Designing an antibody Fv against a VapC family toxin

An aspartate on a strand near the target's C-terminus stands out in this site, an acidic residue on a surface otherwise crowded with arginines. The target is a VapC family toxin from a type II toxin-antitoxin system of a Deltaproteobacteria bacterium.

Target sequence: MDRRVTSRWLFDTSVYVAVLRDEAFAREFRPRYLRDIPHTHFSSVVAQELLAGARTPRHERQAGALYEPFERARRFVTPSHRVWKETGTLLAALARKQPRLRSKLARGFLNDVLIALSARGIGAAVVTRNGEDFRLIQQFRTFGLDVI

Starting Fv: VH: DVQLQESGPSLVKPSQTLSLTCSVTGDSILNFLWSWIRKFPGNRLEYMGYVSFSGSALYNPSLKSRISITRDTSKNQYYLDLNSVTTEDTATYYCANMDKDYWGQGTLVTVSA VL: DIVLTQSPATLSVTPGNSVSLSCRASQSIEDFLHWYQQKSHESPRLLIKFASESASGIPSRFSGSGSGTDFTLSINSVETEDFGMYFCQQSDRAPLTFGGGTKLEIK

Predicted structure:
């Protein structure tokens, strides 16, 4: 892969949910998505969140349409054992530093940490609508972040 | 055939704001994260920060109160503003995309009375 | 901040010989270490990413090794265009930091 022409992106779940459920956002975001898709990776964490939220066969097909091309293109990213361990360490450090944030240790924030550390491992920037959560993670580990 | 070019003053007085422009040709700044790096006399390199695709920025904490990195997508440019400079800010300033290893040629900025 | 200590500060070598440049981190950075070359009056050029992964278009005589705190850039059979400065850079923790550099010069 020629590094000079590649910038890697990892969209978090908030971006895909907005694409699926907010018609105005989807229309405005579509040009960027189409331009960026050759350099975008898809997180297995994001795929499971989209599938877990699918209430109907139609929702399931919509989720599949988003992630299946990345499976075929071998641009799927799954958290490694190291990423899982670092996630645990980061959550413990955050809980000690800011005890009022212990409720953020709910499943959604854990998944944000997995996404961020997975992106870090492949040199990708996270694209998200939820900048606050990812900026908290940046206090502990570097990764590129694009808040839209 | 992507090119980055720094521009701005080569001499700045202490206490003033150092302002630099990076002009990008051959690709859109909407495709990358865009950084500023500086090299001091004596060959010490310092990462200053980046501006993201959507305009958000991340800064080196040592510079956080003095630094601003912004962009103008219509001109395909991004900018460095460093406030309240001292002679210790004398350096060669580079704009770069470190992921793609794209660098400008660098511009020497001297801070002196 | 993570301090990267490079040694030696200057390394003199006859073209054709092989050399190793050292970078030591003040704490473990796993494999989040990268190597750059900078020749006089030029911009930095990425040689090695993630300790051992060659960047695109880099001659095979450049190789990297190490993890944790101790890292090595090896240049097998140095060529005249290889003389200049070499920097290591870590991306494990903010802020991103560079080593102080090793000057590779003709003996």
């Amino acid at each position: 892969m020629d590094r000079r022409v590649t910038s890697r992106w990892l969209f978090d779940t908030s971006v895909y949910v907005a694409v699926l459920r907010d018609e105005a956002f989807a229309r405005e975001f579509r040009p960027r998505y189409l331009r960026d898709i050759p350099h975008t990776h898809f997180s297995s964490v994001v795929a499971q969140e989209l599938l877990a939220g699918a209430r109907t066969p139609r929702h399931e097909r919509q989720a599949g349409a988003l992630y299946e091309p990345f499976e075929r293109a071998r641009r799927f990213v799954t958290p490694s054992h190291r990423v899982w361990k670092e996630t645990g360490t980061l959550l413990a450090a955050l809980a000690r530093k800011q005890p009022r944030l212990r409720s953020k240790l709910a499943r959604g924030f854990l998944n944000d940490v997995l996404i961020a550390l997975s992106a870090r491992g492949i040199g990708a920037a996270v694209v998200t609508r939820n900048g606050e959560d990812f900026r908290l993670i940046q206090q502990f580990r570097t990764f590129g972040l694009d808040v839209i | 055939d992507v090119q980055l070019q720094e521009s701005g003053p080569s001499l700045v007085k202490p206490s003033q704001t150092l302002s630099l422009t990076c002009s990008v040709t051959g690709d859109s700044i909407l495709n990358f994260l865009w950084s500023w790096i500086r090299k001091f006399p004596g060959n010490r390199l310092e990462y200053m920060g980046y501006v993201s695709f959507s305009g958000s920025a991340l800064y080196n904490p040592s510079l956080k109160s003095r630094i601003s990195i912004t962009r103008d997508t219509s001109k395909n440019q991004y900018y460095l503003d460093l406030n309240s400079v001292t002679t210790e800010d004398t350096a060669t300033y580079y704009c770069a995309n470190m992921d793609k290893d794209y660098w400008g040629q660098g511009t020497l900025v001297t801070v002196s009375a | 901040d993570i301090v990267l200590t490079q040694s030696p500060a200057t390394l003199s070598v006859t073209p054709g010989n092989s050399v190793s440049l050292s970078c030591r981190a003040s704490q473990s950075i796993e494999d989040f270490l990268h190597w750059y070359q900078q020749k006089s009056h030029e911009s930095p050029r990425l040689l090695i990413k993630f300790a051992s992964e060659s960047a695109s278009g880099i001659p095979s005589r450049f190789s990297g090794s190490g993890s944790g705190t101790d890292f090595t850039l090896s240049i097998n059979s140095v060529e005249t265009e290889d003389f200049g400065m070499y920097f290591c850079q870590q991306s494990d923790r903010a802020p991103l930091t560079f080593g102080g550099g090793t000057k590779l010069e003709i003996k």

All structures and outcomes here come from a structural model, so they are plausible predictions that no experiment has checked. Binder residues carry H: or L: for the heavy or light chain, and target residues have no prefix. Numbering is sequential along each chain and follows no antibody scheme.

That aspartate is D146, and at the start it hydrogen bonds with H:S52 and H:S54 in CDR-H2. Nearby, H:Y50 bonds to the backbone of L145 and H:L33 rests on G144. On the light chain, L:E30 and L:D92 form salt bridges with R82 and R120, respectively. Each round makes its swaps on the best design so far, called the reference, and is judged against it.

Round 1. H:F32D, in CDR-H1, ranks worse than the starting design. The phenylalanine lies against S7, whereas the aspartate variant cannot be placed reliably on the target. Trading a broad aromatic surface for a small charged group probably costs packing, though there are no dependable new contacts to confirm that. The starting design remains the reference.

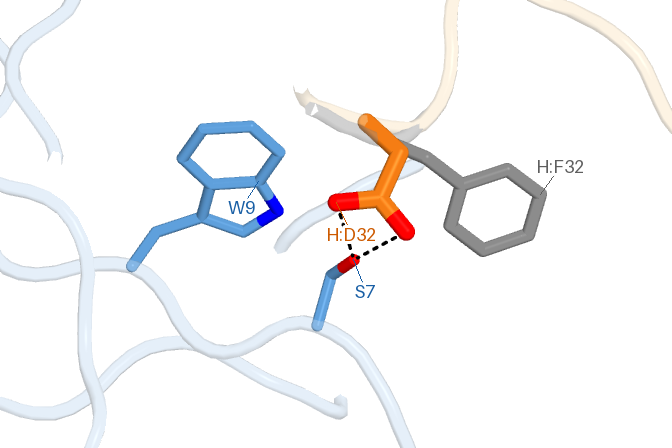
H:F32D near S7 and W9, with the old side chain in gray, the new one in orange and target residues in blue. Dashes in these pictures mark polar contacts in a single prediction; the text counts only contacts that most of the models share.

Round 2. H:S52K and H:F53Y go into CDR-H2 together, and predicted binding is reduced. In the reference, H:S52 hydrogen bonds to D146 and sits snugly against it, while H:F53 touches R32, R35 and D146. The variant's binding geometry is uncertain. Lysine could pair with an aspartate in principle, but it may be too long for a spot that serine fits. The two effects cannot be separated here, and neither swap is kept.

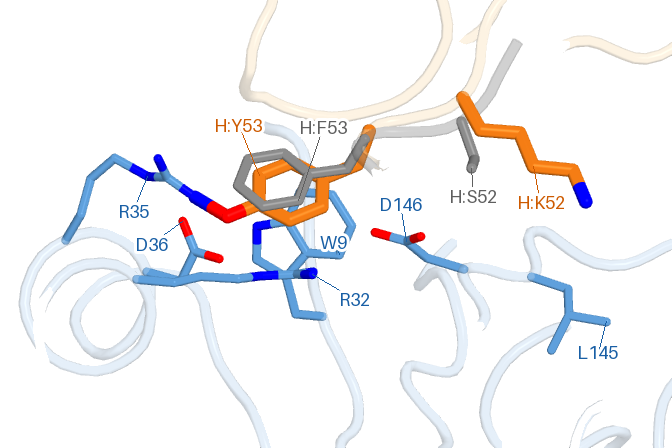
H:S52K and H:F53Y, with target residues including R32, R35 and D146.

Round 3. With L:E30D in CDR-L1, predicted affinity is higher. Aspartate keeps the salt bridge that glutamate makes with R82, and it also stays close to the like charge of E86. A side chain shorter by one methylene has less flexibility to lose on pairing, which might help, but the contacts themselves do not explain the gain. This variant becomes the reference.

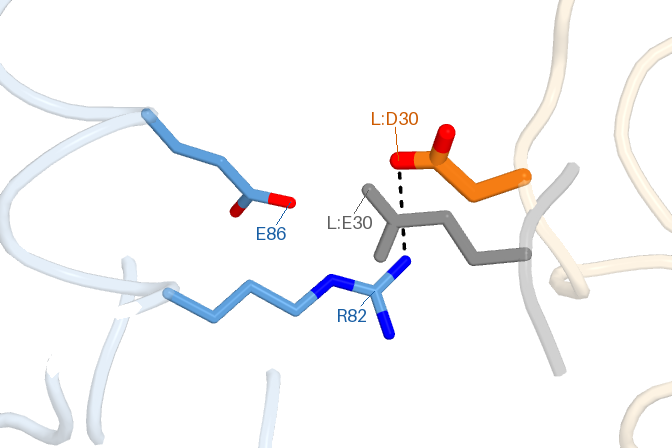
L:E30D beside R82 and E86.

Round 4. The CDR-H2 pair H:Y50F and H:L58A ranks far worse. Phenylalanine lacks the hydroxyl that H:Y50 uses to bond to the L145 backbone, and alanine lacks most of the surface that H:L58 lays against Q138. The model finds no convincing way to dock the result. Either loss, or both, could be responsible, and both swaps are dropped.

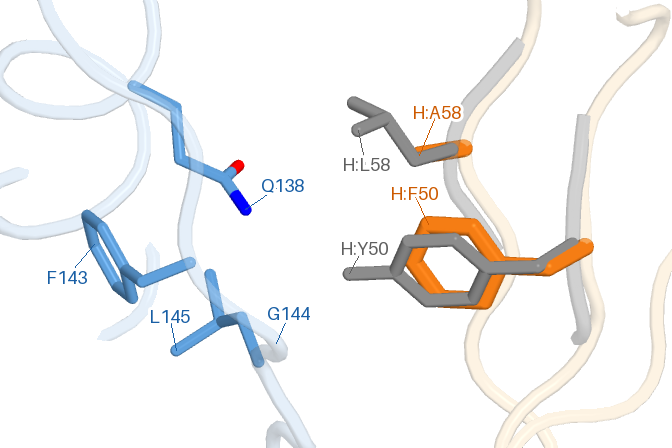
H:Y50F and H:L58A overlaid on the reference pose, near Q138 and L145.

Round 5. L:F32W enlarges an aromatic residue in CDR-L1, and the modelled interface improves greatly. Phenylalanine packs against R120, while tryptophan reaches both R120 and R3. Arginine's flat guanidinium group and aliphatic stem sit well against aromatic rings, so the larger indole plausibly suits this patch. Elsewhere, the backbone of H:A57 gains a hydrogen bond to R135, hinting that the whole Fv settles a little differently. The swap joins L:E30D in the reference.

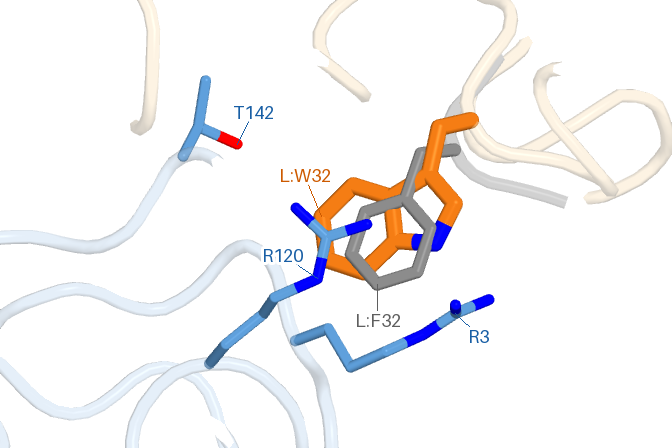
L:F32W with R3, R120 and T142.

Round 6. H:F32D is tried again on the updated reference, and predicted affinity is lower. This time the aspartate can be located, but it only grazes S7 and W9, where phenylalanine makes solid contact with S7. The same result on two backgrounds suggests that this position prefers a bulky, uncharged side chain. H:F32 stays.

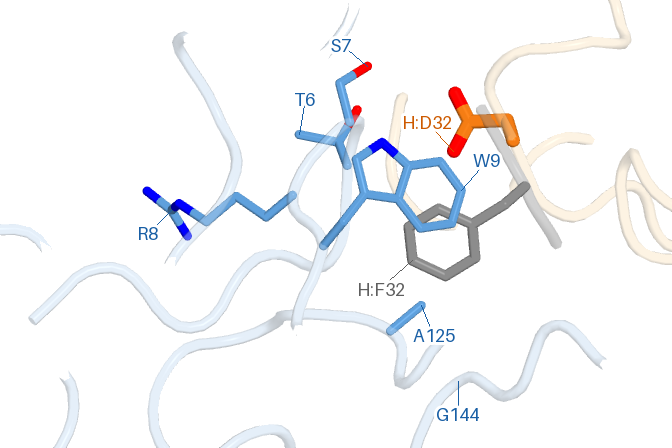
H:F32D among target residues including S7, R8 and W9.

Round 7. Predicted binding is sharply reduced by H:S54P in CDR-H2. The serine hydrogen bonds to R32 and D146 through its side chain, bonds to D146 through its backbone, and nestles against I148. With proline, no trustworthy arrangement of the complex emerges. Proline has neither a hydroxyl nor a backbone NH, so it likely dismantles this network, and its ring may also distort the loop. The swap is discarded.

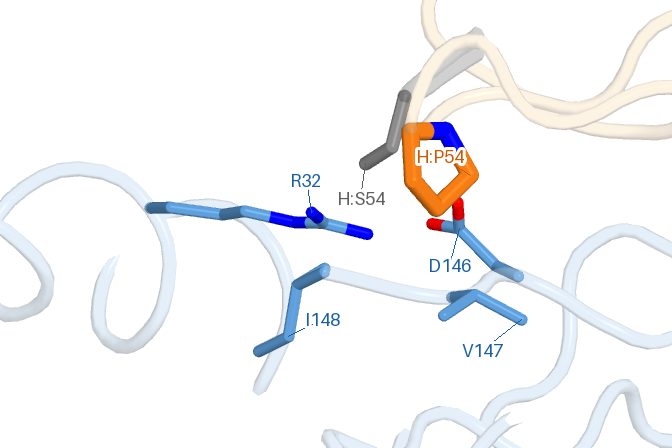
H:S54P overlaid on the reference pose, with R32, D146, V147 and I148.

Round 8. H:S52K, now on its own, ranks far worse. The serine's close, hydrogen-bonded fit with D146 gives way to a complex the model cannot settle. Lysine is therefore enough to do harm on this background, without the H:F53Y of round 2. The likely lesson is that an opposite charge helps only where there is room for the side chain carrying it. The reference keeps its serine.

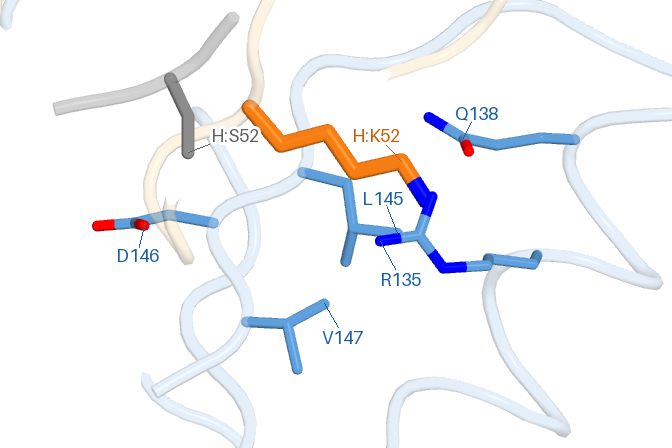
H:S52K overlaid on the reference pose, near L145, D146 and V147.

Round 9. H:S54N in CDR-H2 is combined with L:L96Q in CDR-L3, and the modelled interface deteriorates badly. Beforehand, H:S54 engages R32, D146 and I148, while L:L96 merely brushes T142. Afterwards, neither position has contacts that can be trusted. Asparagine is polar but longer than serine and may not fit the same network. That would agree with round 7, although glutamine could also disturb a position that typically lies between the heavy and light domains. Neither swap is carried forward.

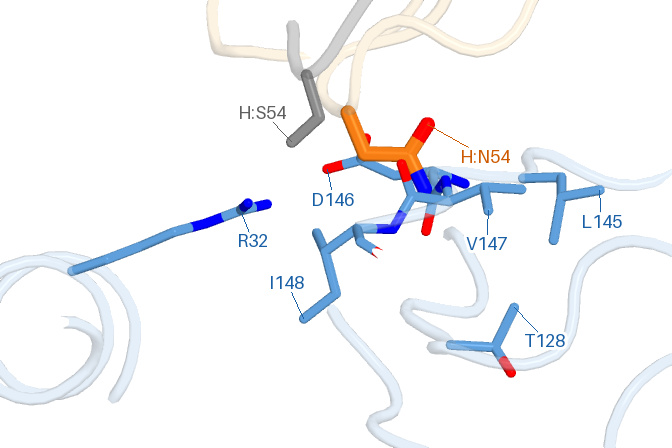
H:S54N overlaid on the reference pose, near R32, D146 and I148.

Round 10. H:F53P in CDR-H2 comes with L:R93K in CDR-L3, and predicted affinity is much higher. H:F53, which by now leans on R32 alone, is replaced by a proline that packs against W9. CDR-H1 also gains a hold on R8, with H:N31 hydrogen bonding to it and both H:N31 and H:F32 packing against it. L:K93 remains near the like charge of R141, just as the arginine does. Proline often stacks well on tryptophan and may let the neighboring loop seat better, but neither swap is tested alone, so the credit belongs to the pair. Both enter the reference.

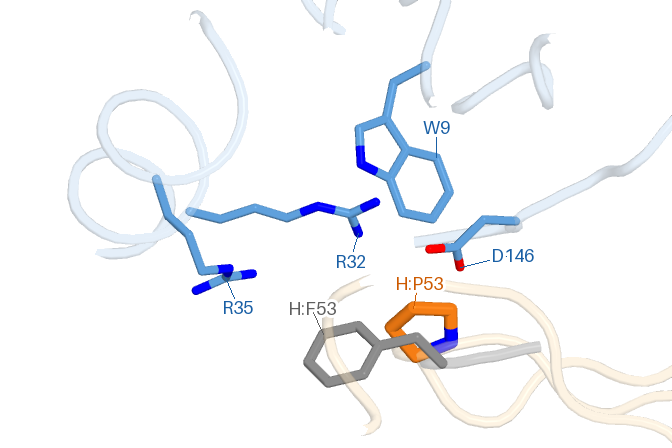
H:F53P with W9, R32, R35 and D146.

Round 11. A variant with H:Y50H and H:A57D, both in CDR-H2, ranks worse. In this reference the tyrosine hydrogen bonds to Q138 as well as the L145 backbone, whereas histidine makes no lasting contact with the target. H:D57 keeps the backbone bond to R135 but gains no salt bridge with it. H:L58 also loses its packing on Q138, and H:N31 its side-chain bond and packing with R8. Histidine's shorter reach is a reasonable suspect, though the aspartate may contribute. Both swaps are set aside.

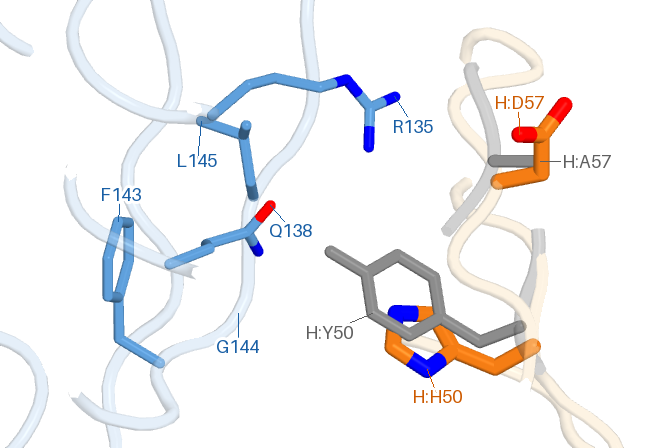
H:Y50H and H:A57D near R135, Q138 and L145.

Round 12. H:L58M in CDR-H2 leaves predicted binding essentially unchanged. Methionine lies against Q138 as leucine does, so a nonpolar side chain of similar size seems to serve equally well. With nothing gained, the reference retains leucine.

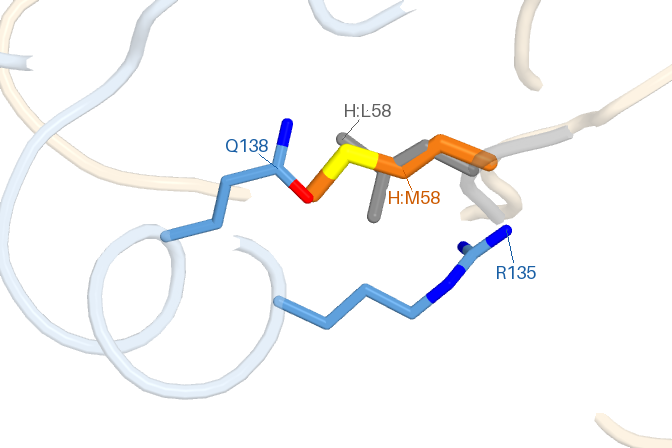
H:L58M beside R135 and Q138.

Round 13. With H:F32Y in CDR-H1, the design ranks about the same. Both rings pack against R8, and the added hydroxyl finds no hydrogen-bond partner on the target. Taken with the aspartate rounds, this points to the ring as the useful feature. The swap is not adopted.

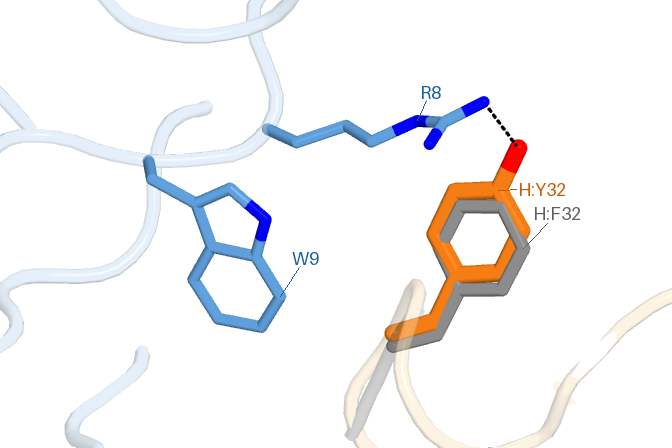
H:F32Y beside R8 and W9.

Round 14. H:L30S, also in CDR-H1, makes little difference to predicted affinity. Leucine rests on R35, while serine only skims W9 and R35. Since that packing can be given up without a clear penalty, it probably contributes little. The reference stays as it is.

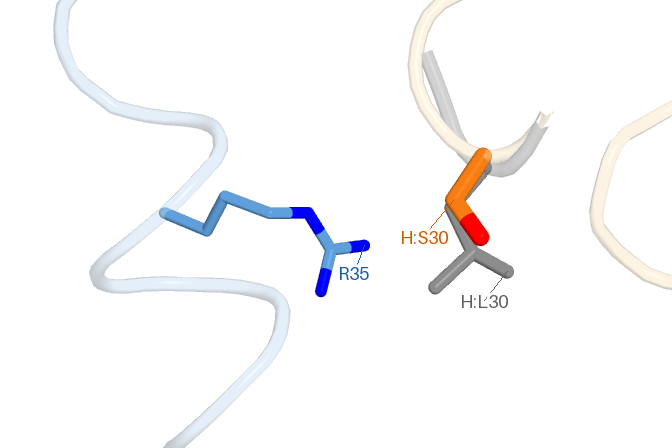
H:L30S next to R35.

Round 15. After L:E53Y in CDR-L2, predicted binding is about level with the reference. Glutamate's salt bridge with R4 is exchanged for tyrosine packing on the same arginine. Meanwhile H:F32 shifts from R8 to S7, W9 and A125, and H:N31 loses its side-chain bond and packing with R8. These gains and losses may roughly cancel, with either an acid or a ring able to engage R4. L:E53 is retained.

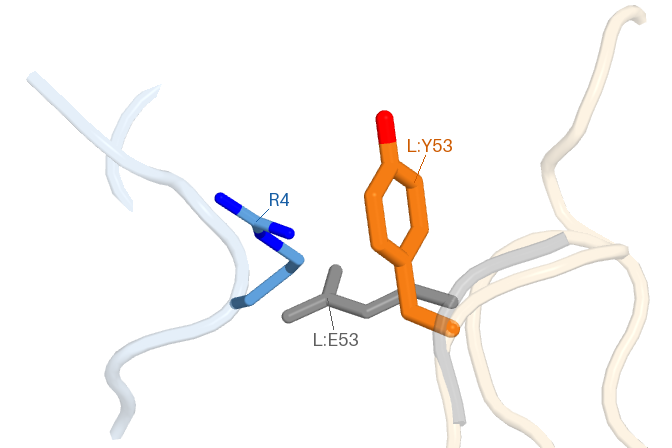
L:E53Y next to R4.

Round 16. H:S52F in CDR-H2 and L:W32Y in CDR-L1 together give much lower predicted affinity. The reference has serine bonded to D146 and tryptophan spanning R3 and R120, while the variant has no well-defined placement. Phenylalanine cannot supply the hydrogen bond and probably crowds the strand, as lysine may do. Tyrosine offers the arginines less surface than tryptophan, so both swaps could hurt. Neither is kept.

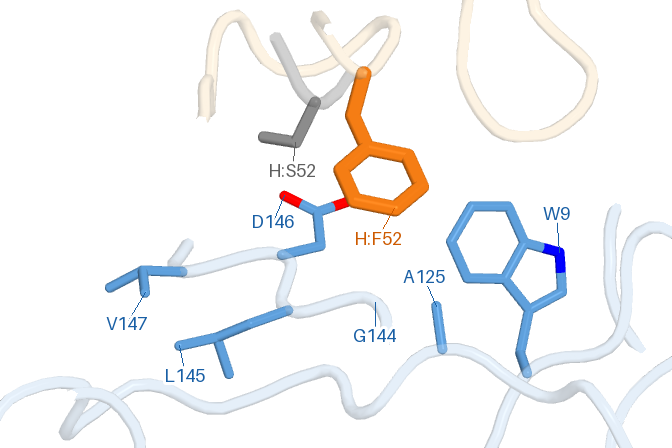
H:S52F among target residues including W9, L145 and D146.

The best design overall is the reference from round 10, carrying H:F53P, L:E30D, L:F32W and L:R93K. It ranks far better than the start, and its interface is predicted with confidence.

Final Fv: VH: DVQLQESGPSLVKPSQTLSLTCSVTGDSILNFLWSWIRKFPGNRLEYMGYVSPSGSALYNPSLKSRISITRDTSKNQYYLDLNSVTTEDTATYYCANMDKDYWGQGTLVTVSA VL: DIVLTQSPATLSVTPGNSVSLSCRASQSIDDWLHWYQQKSHESPRLLIKFASESASGIPSRFSGSGSGTDFTLSINSVETEDFGMYFCQQSDKAPLTFGGGTKLEIK

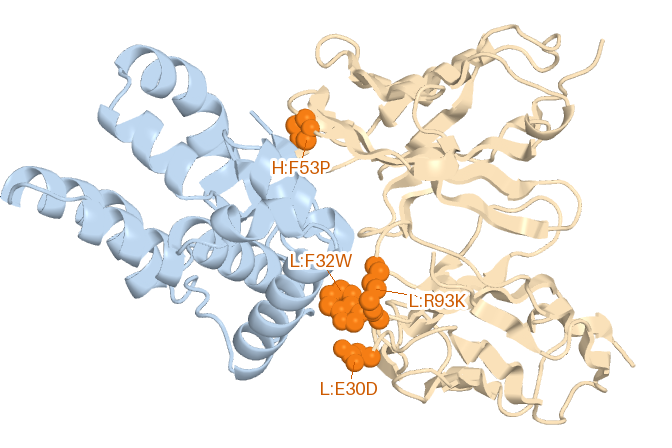
The whole final complex, with the target in pale blue, the binder in pale orange and side chains that differ from the start as orange spheres.

So what does this target want from a binder? Along its C-terminal stretch, the predictions favor a close hydrogen-bonding fit from CDR-H2. That means small hydroxyl side chains at H:S52 and H:S54 for D146, and a tyrosine at H:Y50 long enough to reach Q138 and the L145 backbone. Packing surrounds this core, with leucine or methionine at H:58 against Q138 and phenylalanine or tyrosine at H:32 against R8. H:P53 against W9 is favored too, with the caveat that it is only tested alongside L:K93.

On the arginine-rich side, the predictions favor a large aromatic face and well-placed acids. Tryptophan at L:32, spanning R3 and R120, gives the clearest gain from a single swap, and aspartate is preferred to glutamate at L:30, opposite R82. L:D31 pairs with R3 and L:D92 with R120 and R141, though neither is varied. H:30 and L:53 look more tolerant, accepting serine and tyrosine, respectively.

The predictions argue against lysine at H:52, proline at H:54 and aspartate at H:32. From paired swaps, and so less firmly, they also discourage other enlargements of those serines, removing the H:Y50 hydroxyl and trimming H:L58 to alanine.